Q: A phenylalanine is the only aromatic residue at this site on the target, a transcriptional regulator of the MerR family.

The target's sequence is: MTTYLQGHIVDESIEFTLVELSQVSGASEEELTLWVSEGVFEPKGERPQEWRFSGAALQRVRTAQRLARDFEINPPGVALVLDLLDEIDSLRSRAKRLRGG

The starting minibinder, 86 residues long, is: PSWRELLKEFNEILMKYGNFDNSGIIGVLLDVFRKITSEELANGALEKLKRWKEKVGMSDKDWERLKELHWKIYELLLAEAEAAAN

Computed backbone of the complex, before any changes:
């Protein structure tokens, strides 16, 4: 039973192009490009039209938008805060799985 | 010193190396520190800060102080949260 509940969690094939991420997040392509240049995102690919963002990027964009809007933080500050928050969340998830939770 | 004073100093060090240009970052940093509720989480956050300091070329002196501030802020906020949960 529990194995069926994991199907979508491990789907590494889900990726977004720049246009797709812009459409689903509401962030402009220009804003996303700026964020990549400031280190907020590290998509695969060398040029914007080749970029592929991971499946986790959508939630990261929404969090970045909220941080920038609600706290008026510029992109370098957003990048640092997101990295800290992601690490905290990752450790909580890892600890939960190791304890069987 | 109070966690507010330590957090202000923490931010001042970050501003030397980061292009942070608004007053809102201190509030966000406080929110981040309040999510750090265990030593394991504090170590994880510190590892991310270590990668950032290498990216921006932070001096050893500033890094040692930032680490010191990180742990002091963690301890003070944790103690505050534990006292409030009594």
């Amino acid at each position: 039973m529990t194995t069926y509940l994991q199907g979508h969690i491990v789907d590494e094939s889900i990726e977004f192009t720049l246009v797709e991420l812009s459409q689903v997040s509401g962030a402009s392509e220009e804003e996303l490009t700026l964020w990549v240049s400031e280190g907020v995102f590290e998509p695969k690919g060398e040029r914007p039209q080749e970029w592929r963002f991971s499946g986790a990027a959508l939630q990261r964009v929404r969090t970045a938008q909220r941080l920038a809007r609600d706290f008026e933080i510029n992109p370098p500050g957003v990048a640092l805060v997101l990295d800290l928050l992601d690490e905290i969340d990752s450790l909580r998830s890892r600890a939960k799985r190791l304890r069987g939770g | 010193p109070s966690w507010r004073e330590l957090l202000k100093e923490f931010n001042e060090i970050l501003m030397k190396y980061g292009n942070f240009d608004n007053s809102g970052i201190i509030g966000v940093l406080l929110d981040v520190f309040r999510k750090i509720t265990s030593e394991e989480l504090a170590n994880g956050a510190l590892e991310k800060l270590k990668r950032w300091k290498e990216k921006v070329g932070m001096s050893d002196k500033d890094w040692e102080r930032l680490k010191e501030l990180h742990w002091k802020i963690y301890e003070l906020l944790l103690a505050e949260a534990e006292a409030a949960a009594n």

How do the two meet?

A: That phenylalanine, target F71, lies beside a helical surface that is largely hydrophobic, with L80, V81, L84, L85 and I88, and is edged by the charged D83, E87 and R92. The binder covers it with a loop and its second and third helices. All the structures and binding effects described here are predicted by computation, and none is measured.

Q: Each mutant is compared with the template, meaning the best design so far. What does the binder mutant K35→T/L41→I do?

A: K35, in helix 2, rests on target L85 and I88, with a backbone hydrogen bond to R92. L41, in helix 3, lies against target I88, L91 and R92. The mutant ranks lower. It has no reliable pose, so contacts cannot explain the loss, and neither replacement can be blamed alone.

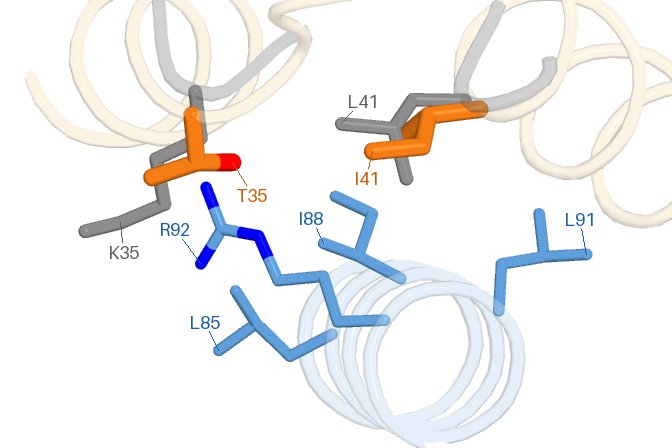
K35→T/L41→I near target L85, I88, L91 and R92, with old side chains in gray, new ones in orange and target residues in blue. Dashes in these pictures mark polar contacts in a single prediction; the description keeps to bonds found in a majority of the models.

Q: What about V28→A?

A: V28, in helix 2, touches target L67 and F71. Alanine ranks far higher, and this mutant becomes the template. A28 contacts target F71 and V81, which suggests that a smaller side chain lets the helix settle more comfortably into a tight space.

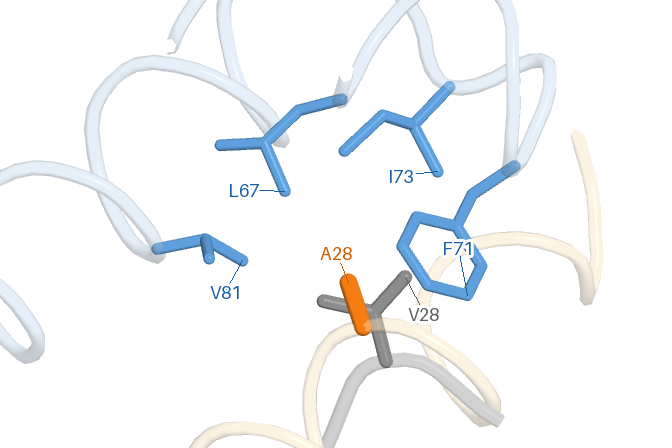
V28→A with target L67, F71, I73 and V81.

Q: And K48→Q?

A: K48, in helix 3, lies against target E87. The replacement is predicted to be harmless but brings no gain, so the template stays. Q48 touches target D83 and E87, so a long, neutral polar side chain seems adequate beside these acids in this template.

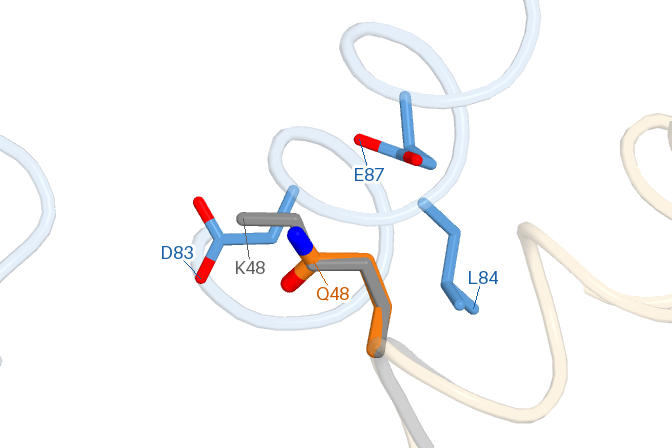
K48→Q with target D83, L84 and E87.

Q: How does L14→Y/E40→R fare?

A: L14, in helix 1, grazes target L80, while E40, in helix 3, just reaches target L91 and A95. Together the replacements are expected to hurt badly. No dependable pose emerges, leaving the cause unresolved.

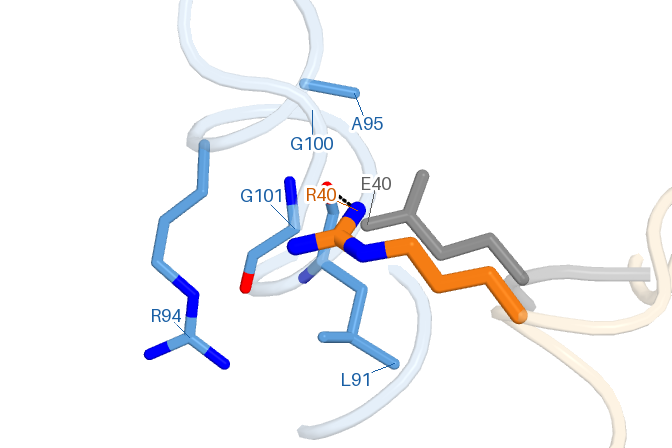
E40→R with target L91, R94 and A95.

Q: What happens with D31→I?

A: D31, in helix 2, only brushes target F71. The mutant ranks about level with the template and is not kept. I31 does pack against that ring, but this contact alone apparently adds little.

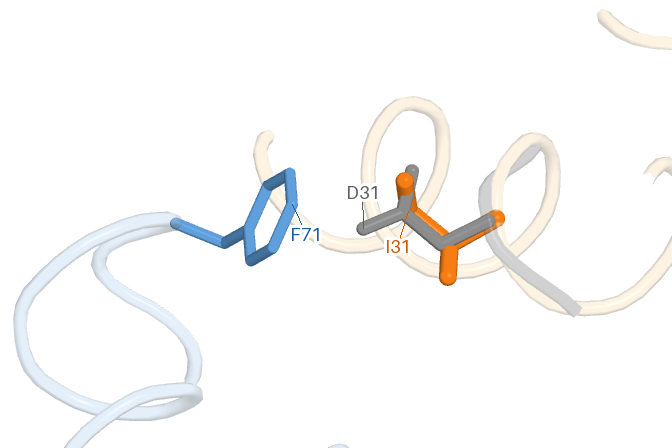
D31→I beside target F71.

Q: What of G24→Y/L41→R?

A: G24, in helix 2, has marginal contact with target F71 and I73, and L41 sits on target I88, L91 and R92. The pair is predicted to destabilize the complex greatly, and no credible pose results. Tyrosine may lack room, or arginine may be repelled by target R92, but the effects cannot be separated.

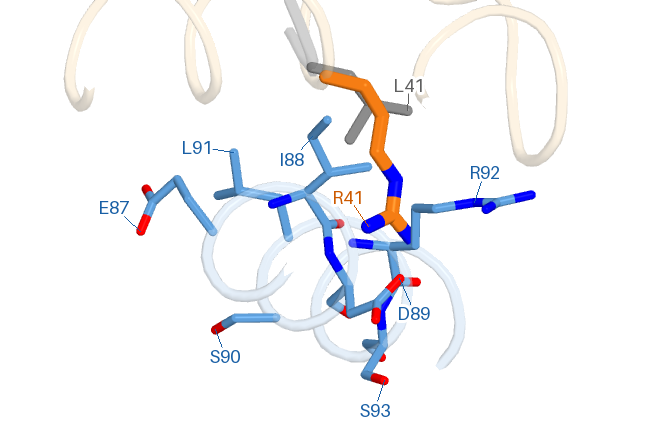
L41→R, laid onto the template's pose, near target I88, L91 and R92.

Q: And L41→M by itself?

A: Exchanging the leucine that covers target I88, L91 and R92 leaves the rank essentially unchanged, and the template keeps leucine. M41 packs against target R92 alone. A flexible hydrophobic chain of similar size is probably a fair substitute.

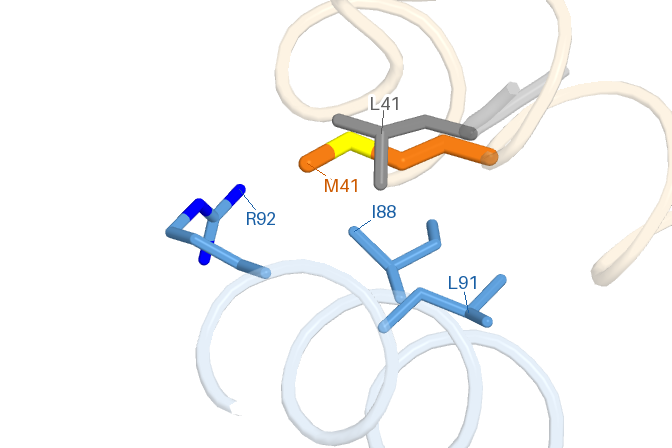
L41→M with target I88, L91 and R92.

Q: What does L41→Y/L49→Y do?

A: L41 has those same contacts, and L49, further along helix 3, rests on target L84. This mutant underperforms severely in silico and cannot be placed with confidence. The rings may be too bulky for spaces that fit leucine, though either could be responsible.

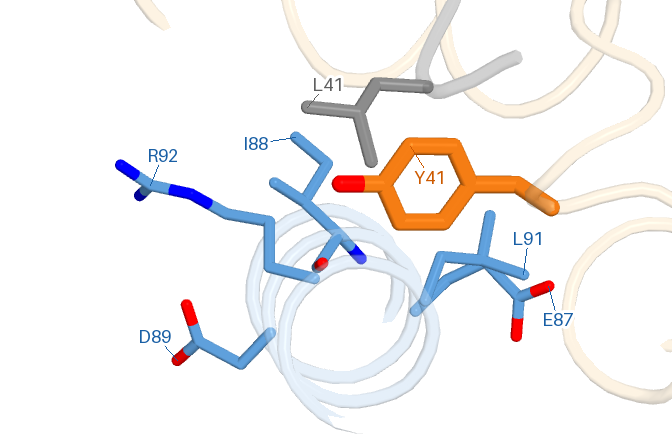
L41→Y, laid onto the template's pose, near target E87, I88, L91 and R92.

Q: How about A28→I?

A: A28 sits against target F71 and V81. Isoleucine is predicted to be very harmful, and the pose becomes uncertain. Since alanine beats both valine and isoleucine, this position probably has too little room for a branched side chain.

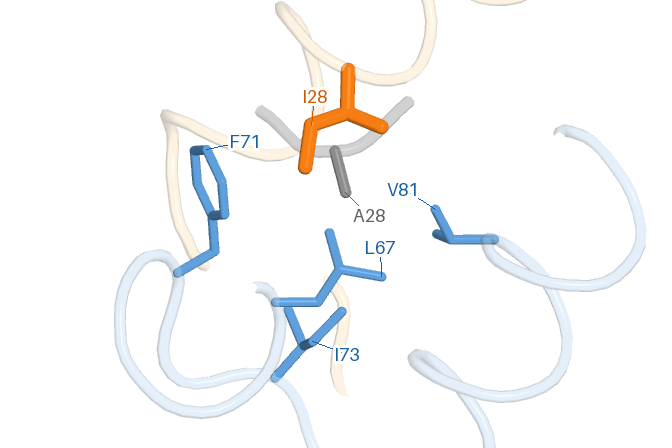
A28→I with target L67, F71, I73 and V81.

Q: And L14→F/G44→R?

A: L14 skims target L80, and G44, in helix 3, lightly touches target E87 and L91. The mutant ranks far lower, with no trustworthy pose. Arginine might crowd the interface, or phenylalanine might disturb the binder's own packing, but neither is tested alone.

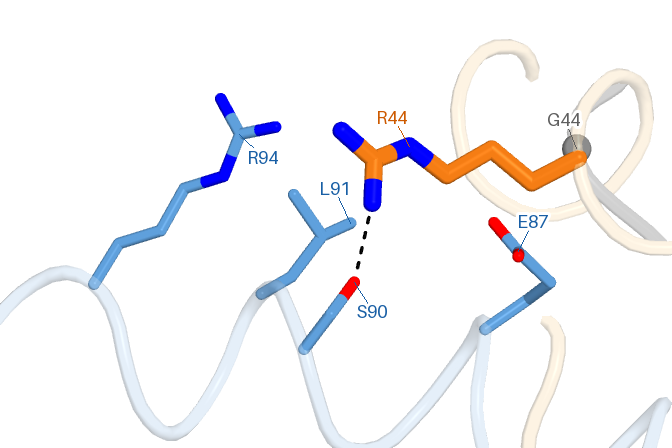
G44→R with target E87, S90, L91 and R94.

Q: What comes of I25→G/G27→N?

A: Both are in helix 2, where I25 lies on target G77 and V81 and G27 grazes target F71. The pair is predicted to be helpful and joins the template. G25 only brushes target I73, while N27 packs against target F71.

The neighboring binder loop also changes partners. N19 trades its backbone hydrogen bond to target N74 for one between its backbone and that of target G77. F20 gains target I73 and V81 and leaves P76, while A28 loses target V81. Removing the isoleucine may make room for F20, although the credit belongs to the pair.

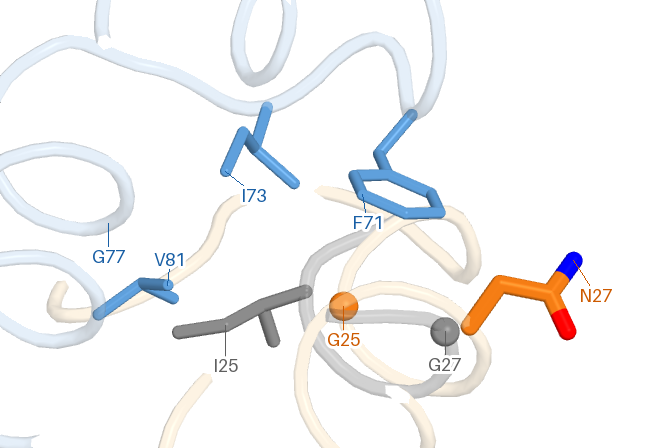
I25→G/G27→N with target F71, I73, G77 and V81.

Q: What about D21→Y/K48→H?

A: D21, in the loop, touches target N74. K48 now lies along target D83, L84 and E87, forming a salt bridge with D83. These replacements are expected to hurt a great deal. Y21 merely skims target E72, I73 and N74, and H48 keeps target D83 and L84 but loses E87 and the bridge. Binder A28, D31 and W52 also lose target I73, F71 and A79, respectively. The interface seems to loosen broadly, through either replacement or both.

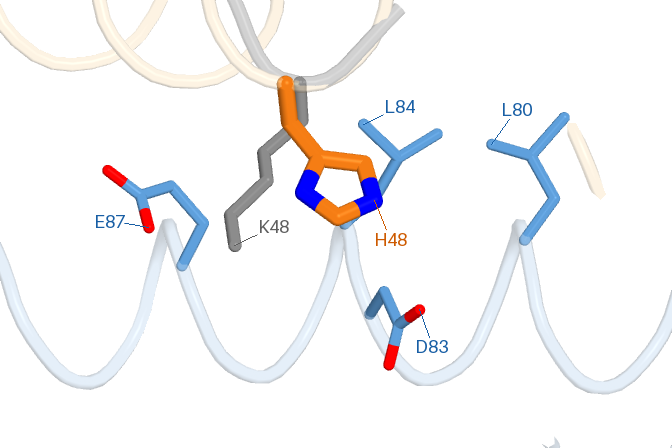
K48→H with target L80, D83, L84 and E87.

Q: And V32→G?

A: V32, in helix 2, nestles against target L84 and L85. Glycine is predicted to destabilize the complex severely, leaving no reliable pose. It probably both empties a hydrophobic space and makes the helix less stable.

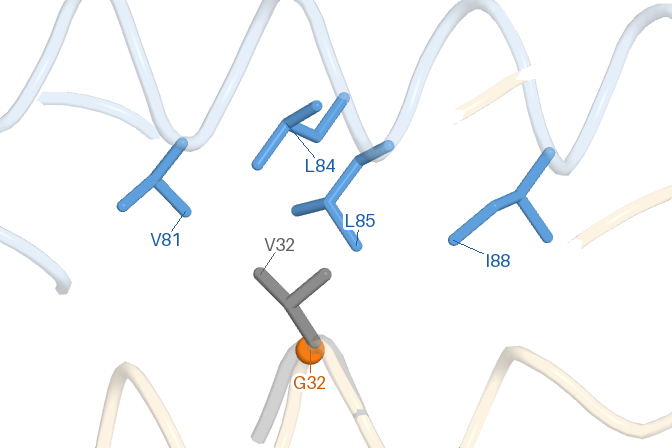
V32→G, laid onto the template's pose, near target V81, L84, L85 and I88.

Q: How does K55→M compare?

A: K55, in helix 3, forms a salt bridge with target E38. Methionine ranks lower. M55 finds no lasting contact, and target D83 loses both its bridge to binder K48 and its packing with binder W52. The charge pair plausibly helps hold this stretch of helix in place.

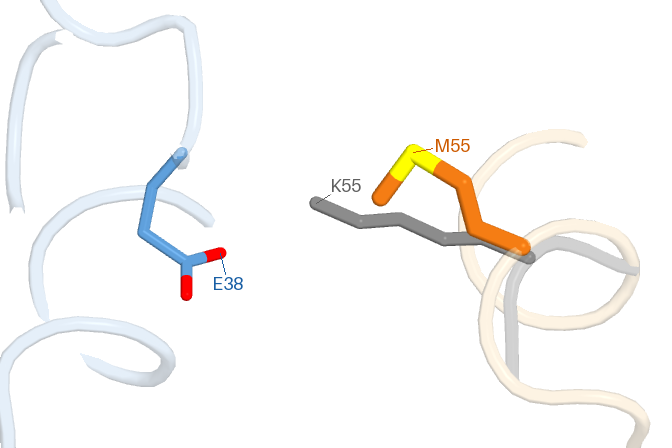
K55→M with target E38.

Q: What does D31→Y do?

A: In this template, D31 rests against target F71. Tyrosine outperforms it in silico and is carried forward. Y31 keeps target F71 and also reaches L85. Spanning both may be what counts, since isoleucine, in an earlier template, packs only on F71 and gains nothing.

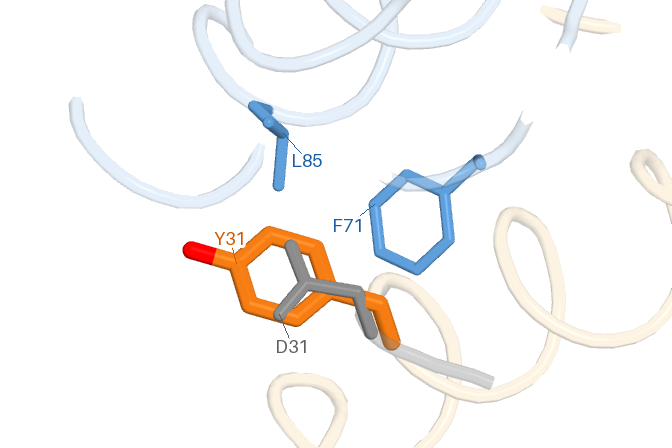
D31→Y with target F71 and L85.

Q: And L41→P?

A: L41 still covers target I88, L91 and R92. Proline is predicted to be highly harmful, and no convincing pose remains. Lacking a backbone amide hydrogen, it may distort helix 3, and it cannot reach as far as leucine or methionine.

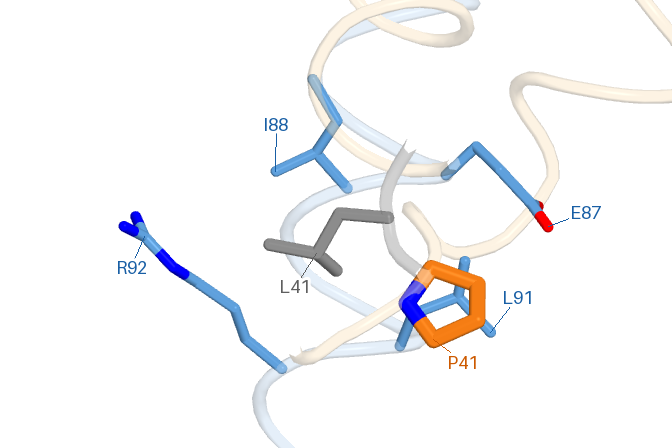
L41→P, laid onto the template's pose, near target E87, I88, L91 and R92.

Q: What happens with V32→A/K35→A?

A: V32 contacts target L84 and L85, and K35 lies across target L85 and I88, with its backbone bond to R92. The mutant ranks far lower. A32 scarcely reaches target L85 and I88, while A35 retains I88 and the bond but loses L85.

Elsewhere, binder L14 and L49 gain target L80, and N19 regains its bond to target N74. However, K48 loses its bridge to target D83, and W52 loses target A79 and a hydrogen bond to D83. Thinner hydrophobic cover is a likely cause, consistent with V32→G, though each alanine's share is unknown.

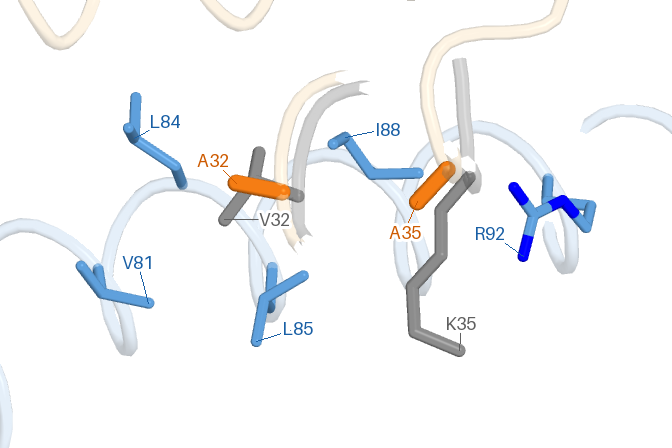
V32→A/K35→A with target V81, L84, L85, I88 and R92.

Q: How about A84→E/A85→E?

A: These binder alanines, in helix 4, have no persistent contact with the target. The pair is predicted to be harmless, ranking about the same, and is not adopted. The glutamates make no steady contact either, presumably because they lie too far from the site.

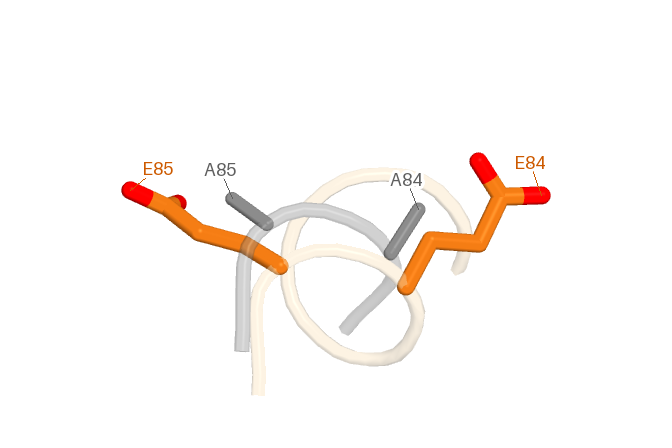
A84→E/A85→E, with no target residue near enough to draw.

Q: And A45→Q?

A: A45, in helix 3, lightly touches target L84 and E87. Glutamine underperforms by a wide margin in silico. The pose shifts, Q45 holds no stable contact, and binder W52 stops packing on target D83. The longer side chain may not fit where the helices approach each other.

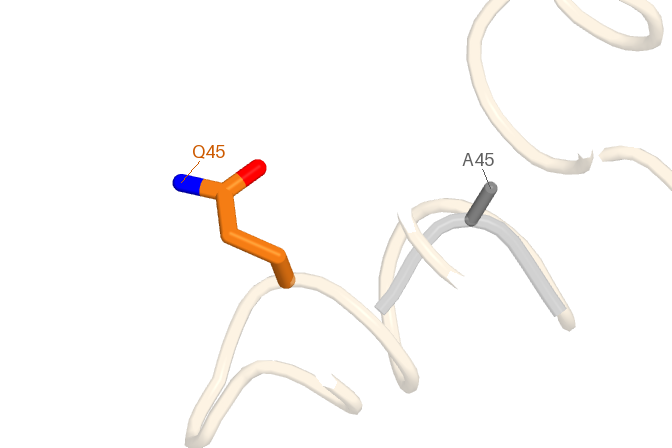
A45→Q, with the old binder laid onto the new pose and no target residue near enough to draw.

Q: Which design ranks highest overall?

A: The one carrying I25→G/G27→N/V28→A/D31→Y. It ranks far higher than the start, and its interface is predicted with confidence.

Its sequence is: PSWRELLKEFNEILMKYGNFDNSGGINALLYVFRKITSEELANGALEKLKRWKEKVGMSDKDWERLKELHWKIYELLLAEAEAAAN

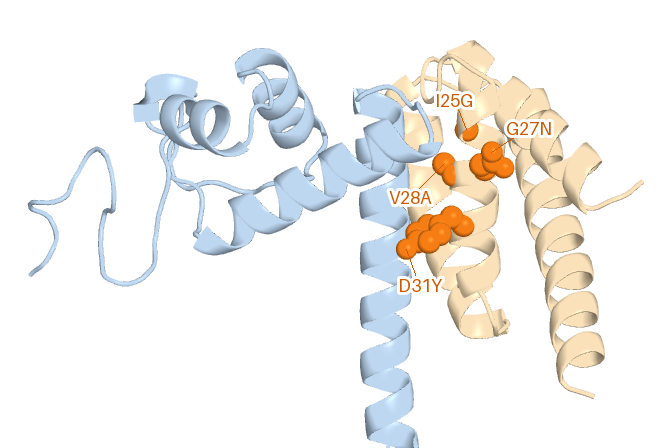
The whole final complex, with the target in pale blue, the binder in pale orange and side chains that differ from the start as orange spheres.

Q: So what does this target want from a binder?

A: The predictions favor a close fit around target F71: a small alanine at binder position 28, a tyrosine at 31 that extends to target L85, and G25 with N27 as a pair. Nearby, binder F20 covers target I73, G77, L80 and V81, while N19 and N22 hydrogen-bond to the target backbone.

Along the target's hydrophobic helix, they favor valine at binder position 32 and leucine or methionine at 41, with K35, I36, L49 and W52 completing the modelled packing. At the acidic edge, they favor lysine at 55 to pair with target E38. Binder K48 bridges to target D83, although glutamine does as well in an earlier template.

The replacements expected to hurt, and so to avoid, are branched side chains at 28, glycine at 32, proline at 41, glutamine at 45 and methionine at 55. Trimming 32 and 35 together also ranks poorly, as do the paired replacements that add bulk at 14, 21, 24, 44 or 49, though these do not single out any one position.